Designing a nanobody against a Rhizobium VirK family protein

Our target was a VirK family protein from Rhizobium. The site on it consisted mostly of loops, with a few helix and strand residues alongside.

The target sequence was: MLRRLIGSSVALLVVFGPAPAQEPTRVPEFDEIVGALSQAKQVTVIIDFSRCIGSLDSAPPRILAGLKIQSFMVVDGDQIAFSDAHATLDKDGKPFTDYVRYHVNREGIVEIRHSMVHTGGLAIKPAETYRCSIGNAAHFIW

The starting nanobody was: DVQLVESGGGLVQPGGSLRLSCAASESIVSDYAMAWYRQGPGEQRELVAVIFPRDTIEYADSVKGRFTISRDNAKNMVYLLMSNLRPEDTAVYYCNRGANGPWGQGTQVTVSS

Structure prediction before any mutation:
Amino acid sequence: MLRRLIGSSVALLVVFGPAPAQEPTRVPEFDEIVGALSQAKQVTVIIDFSRCIGSLDSAPPRILAGLKIQSFMVVDGDQIAFSDAHATLDKDGKPFTDYVRYHVNREGIVEIRHSMVHTGGLAIKPAETYRCSIGNAAHFIW
Amino acid sequence: DVQLVESGGGLVQPGGSLRLSCAASESIVSDYAMAWYRQGPGEQRELVAVIFPRDTIEYADSVKGRFTISRDNAKNMVYLLMSNLRPEDTAVYYCNRGANGPWGQGTQVTVSS
């Protein structure tokens, strides 16, 4: 007669791990990313901020973030621009918008500018800028 | 705990040259963006140069054309070759992985006539 331990609590831990390693990571060139976006493919960028160069007054955040690129511009053939914005509340319940702008250059660097603005246009804090290399800190997937 | 140890600073006359070295206690130099920072008296620490894993390099405008960052992945070393030094380059120089973790003591560079 087999005894089974049934009293164990199984906590469902949802872990957002590193980007899946489906194949050896090939770092896409700038023009390949432009091509995917221009062909209306669903391009996702995954950012590991801990590998970026950012603000000097604090450690880079230990954040893994993802964005499906909905709208984009290619500027002067040399830069891909896209953005995101989140309307939310601060800890005191005061509304603000969190703007995030992305600029991808031909050298394979993603510049990320993070700005938080109160409703009514006043900045909450100086903008934070991060620089993230493609294939190391920033991964484009489609 | 990864340690980054800076060396090679000193007193130099304007127009002179120095090479700074940064030794890493672990094999991280090939896998992370590595940077030189500096902090002058009463100033905030500022980024001077960055070398990214794919060897893209960026410099602060104030040092472009005078400073060269490089690395030796096999030796876990990062270097900063400083040429044509100016009094305003006087600072403590730090090596770090993107401002991650505690700062070391750095290496003093003094440019004085």

All the structures and binding outcomes here came from a model, and none was measured. Numbering ran sequentially along each chain, with no antibody scheme.

At the outset, the binder's Ala33, Val50 and Phe52 gathered around target Ile53, and its Glu58 formed a salt bridge with target Arg131. Each mutant was built on, and compared with, the best design so far, which I'll call the working design.

1. We began in CDR1, with tyrosine in place of Asp31 and leucine in place of Ala33. The backbone of Asp31 had hydrogen-bonded to target Arg51 and Asn136, while Ala33 had rested on target Ile53. The predicted loss was large, and the mutant was dropped. The model could not place it reliably. Added bulk may have crowded the interface, though neither swap could be blamed alone.

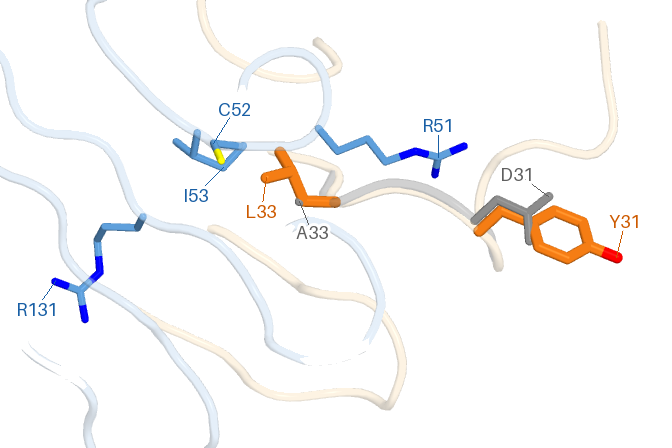
Tyrosine in place of Asp31 and leucine in place of Ala33, laid onto the earlier pose, with old side chains gray, new ones orange and target Arg51, Cys52, Ile53 and Arg131 blue. Here and below, any dashes link polar atoms that lie close in one sampled model; a bond that most other predictions lack is treated as absent in the text.

2. Next came isoleucine in place of Ala33, the neighbor of target Ile53. Predicted binding was essentially unchanged, so alanine stayed. Isoleucine touched target Cys52 and Ile53, and the framework picked up contacts, but the binder lost others with target Arg51, Ser133 and Val27. These shifts plausibly cancelled out.

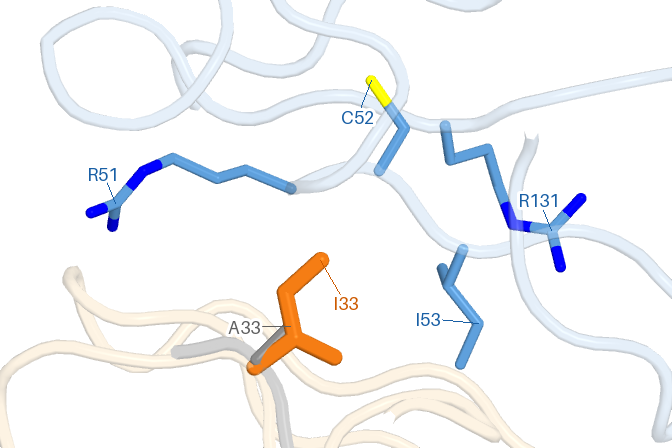
Isoleucine in place of Ala33, with target Arg51, Cys52, Ile53 and Arg131.

3. In CDR2, this mutant had isoleucine in place of Phe52 and glutamine in place of Pro53. The phenylalanine had lain against target Ile53, Ile109, Arg131 and Ser133, and the proline against Asn136. The pair was predicted to diminish binding sharply and was discarded. No dependable pose emerged. Losing a broad aromatic face, a loop-stiffening proline or both could have been responsible.

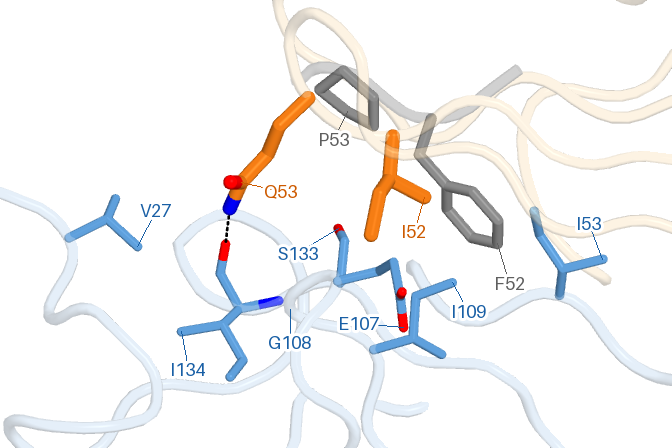
Isoleucine in place of Phe52 and glutamine in place of Pro53, with target Val27, Ile53, Ile109 and Ser133.

4. Over in CDR3, we had serine in place of Gly98 and tyrosine in place of Ala99. Gly98 had only grazed target Ile53 and Pro60, as Ala99 had Leu56, Ser58 and Ala59. The modelled interface deteriorated, and neither swap was kept. Serine now met target Cys52 and Ile53, and tyrosine met Gly54, Ser55 and Ser58. These closer contacts did not explain the loss.

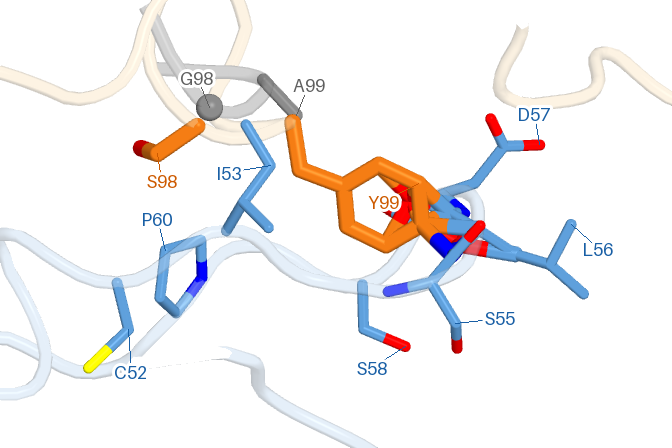
Serine in place of Gly98 and tyrosine in place of Ala99, with target Cys52, Ile53, Ser55 and Ser58.

5. Then came glutamate in place of Asp31, whose backbone had bonded to target Arg51 and Asn136. The mutant scored level with the working design in the model and was not adopted. Both hydrogen bonds survived, presumably because main-chain bonds could tolerate a slightly longer acidic side chain.

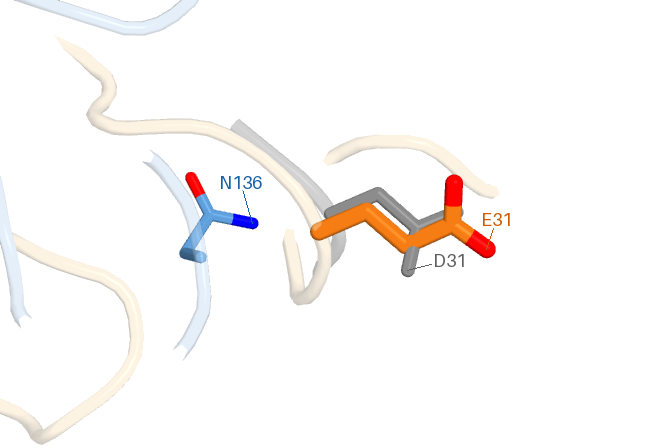
Glutamate in place of Asp31, with target Asn136.

6. This mutant carried aspartate in place of Arg54, a CDR2 residue that had leaned on target Val27. The swap was predicted to destabilize the complex severely, so arginine remained. There was no trustworthy pose to inspect. Aspartate lacked arginine's reach, and its negative charge may have been unwelcome at a site containing target Glu29 and Glu107.

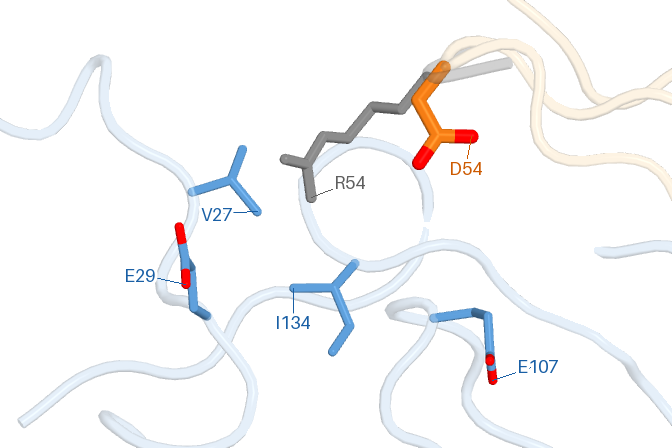
Aspartate in place of Arg54, with target Val27, Glu29, Glu107 and Ile134.

7. Back in CDR3, we had glycine in place of Ala99 and tryptophan in place of Asn100. Ala99 had brushed target Leu56, Ser58 and Ala59, and Asn100 had skimmed Ser50 and Ala59. Together the swaps were predicted to boost binding, and this became the working design. Tryptophan hydrogen-bonded to the backbone of target Ser50 and spread across Ser50, Ala59, Pro60 and Arg62, while glycine touched the target only lightly. An indole's broad face and NH donor may have suited that patch, and glycine may have eased the loop's fit, but this mutant could not divide the credit.

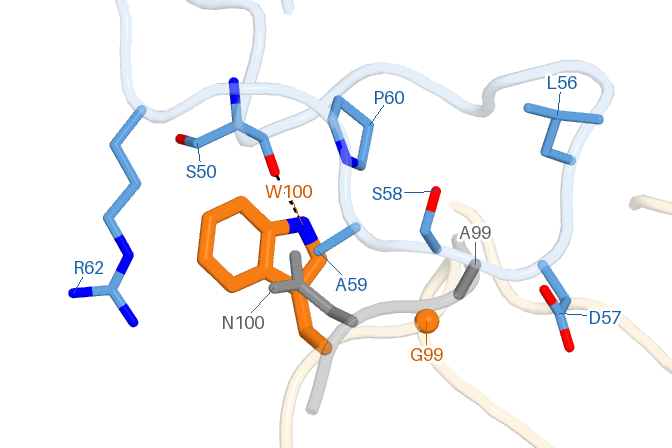
Glycine in place of Ala99 and tryptophan in place of Asn100, with target Ser50, Ser58, Ala59, Pro60 and Arg62.

8. The next mutant put glutamine in place of Glu58, the CDR2 salt-bridge partner of target Arg131, and glycine in place of Trp100, which had covered the patch around target Pro60. Predicted binding held about steady, and the working design stood. Glutamine hydrogen-bonded to Arg131, while glycine scarcely reached target Ala59 and Pro60. Meanwhile, framework Tyr37 gained a hydrogen bond to the backbone of target Gly54, and framework Leu47 met target Ile53. Those gains may have compensated, or the tryptophan and salt bridge may have mattered less than their contacts suggested.

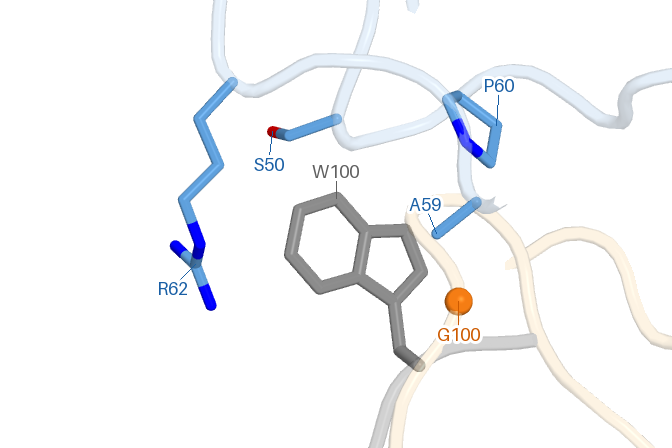
Glycine in place of Trp100, with target Ser50, Ala59, Pro60 and Arg62.

9. We returned to CDR1 with glutamine in place of Ala33, which still sat against target Ile53. The result was a predicted loss, and the swap was set aside. Glutamine contacted target Arg51, Cys52 and Ile53 and hydrogen-bonded to the Cys52 backbone. CDR3 gained hydrogen bonds too, but binder Asp31 lost its bond to target Asn136, and Trp100 left target Arg62. Accommodating a long polar side chain may have disturbed more useful contacts.

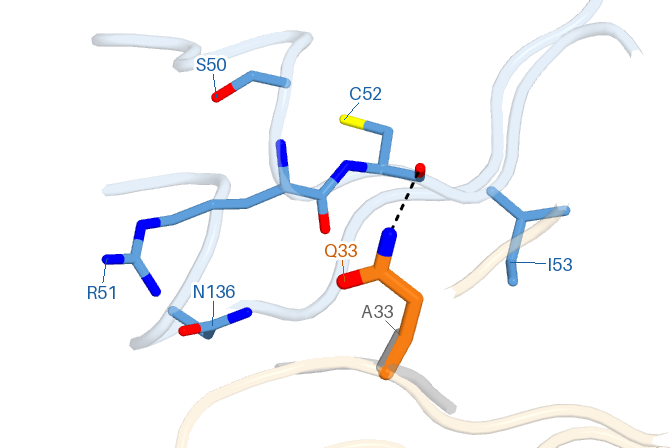
Glutamine in place of Ala33, with target Arg51, Cys52, Ile53 and Asn136.

10. At the same spot beside target Ile53 came proline in place of Ala33. The modelled interface improved, and this mutant became the working design. Proline nestled against target Arg51 and Ile53, framework Leu47 joined in on Ile53, and no contacts were lost. The compact ring probably added nonpolar contact without displacing its neighbors, and it may have steadied CDR1.

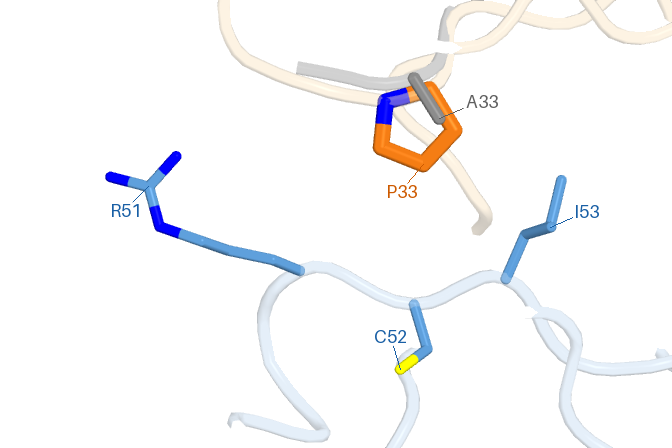
Proline in place of Ala33, with target Arg51, Cys52 and Ile53.

11. Next was isoleucine in place of Gly98, which had lightly touched target Ile53, Ser58, Ala59 and Pro60. In the model this scored far below the working design, so glycine stayed. No convincing bound arrangement was found. A bulky, branched side chain likely had too little room between CDR3 and the target loop.

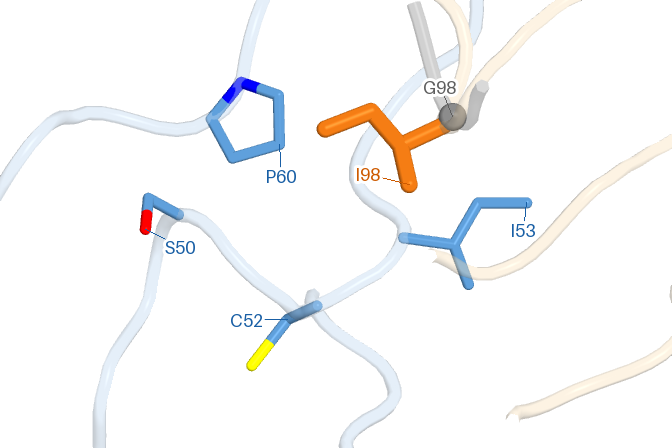
Isoleucine in place of Gly98, with target Ser50, Cys52, Ile53 and Pro60.

12. This mutant had lysine in place of both Gly98 and Gly99. The first had skirted the target loop, and the second by now shared a backbone-to-backbone hydrogen bond with target Ala59. The swaps were predicted to diminish binding greatly and were rejected. Lys98 just reached target Pro60, and Lys99 found no consistent partner. Framework Tyr37 and Arg45 came off target Asp57, and Trp100 lost its bond to target Ser50. Two long, charged side chains may have kept the loop from seating.

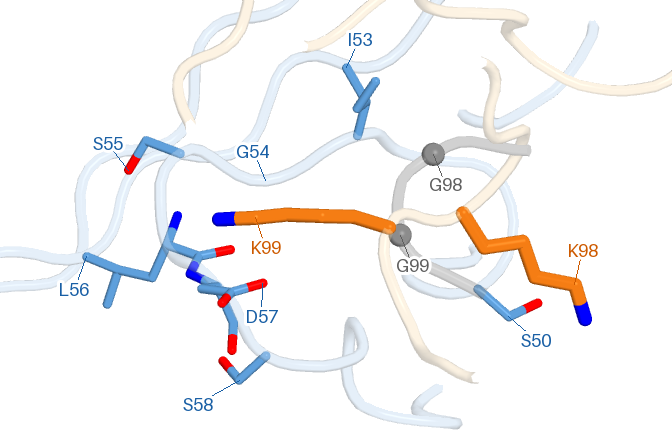
Lysine in place of Gly98 and Gly99, with target Ser50 and Ile53 through Ser58.

13. Then we had phenylalanine in place of Tyr32, which had rested on target Arg51 from CDR1, and alanine in place of Gly98, with its glancing loop contacts. The modelled interface fared about the same, and neither swap was carried forward. Phenylalanine kept the Arg51 contact, and alanine settled on target Ile53. Apparently the hydroxyl was dispensable and a methyl fitted at position 98, at least in combination.

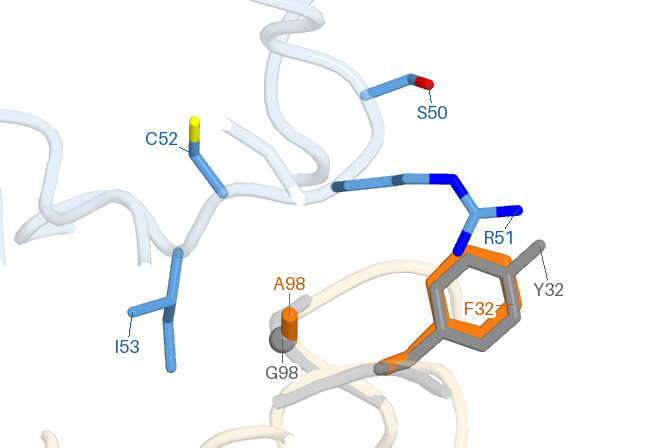
Phenylalanine in place of Tyr32 and alanine in place of Gly98, with target Ser50 through Ile53.

14. Here alanine in place of Gly99 restored the starting residue where glycine had bonded to the backbone of target Ala59. This was predicted to destabilize the complex, and glycine was retained. Alanine touched target Asp57 and Ser58, but the hydrogen bond vanished and binder Tyr37 lost Asp57. Glycine thus seemed valuable in its own right, perhaps by letting the two backbones approach closely.

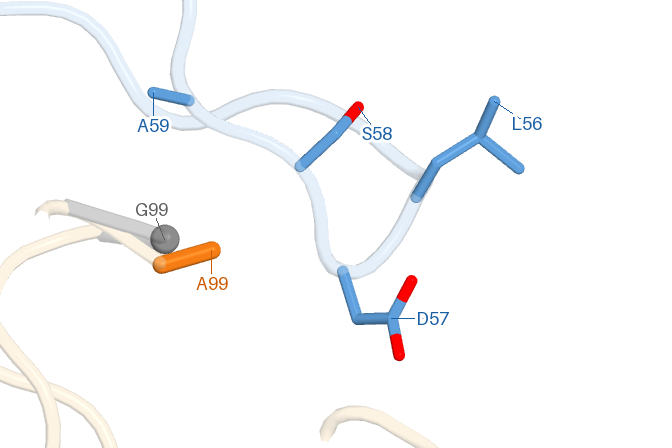
Alanine in place of Gly99, with target Leu56 through Ala59.

15. Another mutant put aspartate in place of Gly99, the backbone partner of target Ala59. The predicted loss was large, and the working design stood. Aspartate made only faint contact with target Ser50, Ala59 and Arg62. The Ala59 bond disappeared, along with the framework's packing on target Asp57 and Trp100's bond to Ser50. Again a side chain seemed to obstruct close approach, perhaps with an added cost for drawing a charge away from water.

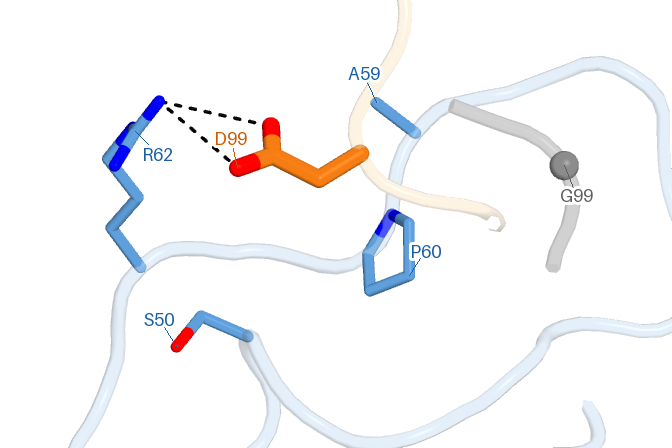
Aspartate in place of Gly99, with the old binder laid onto the new pose beside target Ser50, Ala59, Pro60 and Arg62.

The best design overall was mutant 10, with proline in place of Ala33, glycine in place of Ala99 and tryptophan in place of Asn100. It scored far above the start in predicted binding, and its interface was modelled with confidence.

Its sequence was: DVQLVESGGGLVQPGGSLRLSCAASESIVSDYPMAWYRQGPGEQRELVAVIFPRDTIEYADSVKGRFTISRDNAKNMVYLLMSNLRPEDTAVYYCNRGGWGPWGQGTQVTVSS

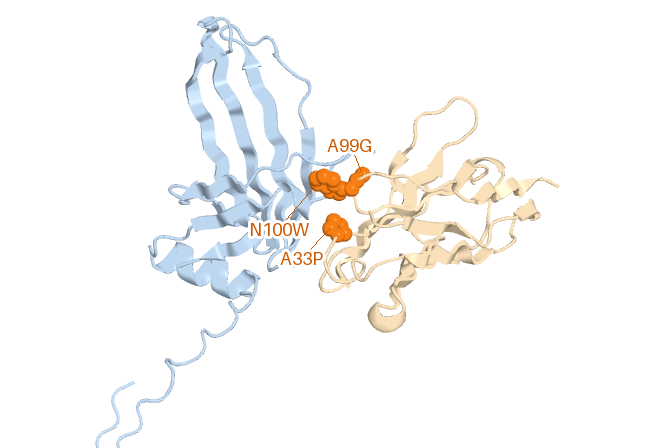
The whole final complex, with the target pale blue, the binder pale orange and side chains that differ from the start as orange spheres.

So what did this target want? The predictions favored a nonpolar cluster around target Ile53, formed by binder Pro33, Leu47, Val50 and Phe52, with proline the best residue tried at 33. They favored keeping CDR2's aromatic Phe52 and rigid Pro53, tested only together, and its long, positive Arg54. In CDR3 they favored glycine or alanine at 98, and glycine at 99 against the backbone of target Ala59. Trp100 covered the neighboring patch, though it was not shown to be essential, and framework Tyr37, Arg45 and Trp103 surrounded target Asp57.

The model tolerated either acidic residue at binder position 31 and, within paired swaps, phenylalanine at 32 and glutamine at 58. It disfavored glutamine at 33, aspartate at 54, bulk at 98 and every alternative to glycine tried at 99, even when the new side chain made contacts of its own.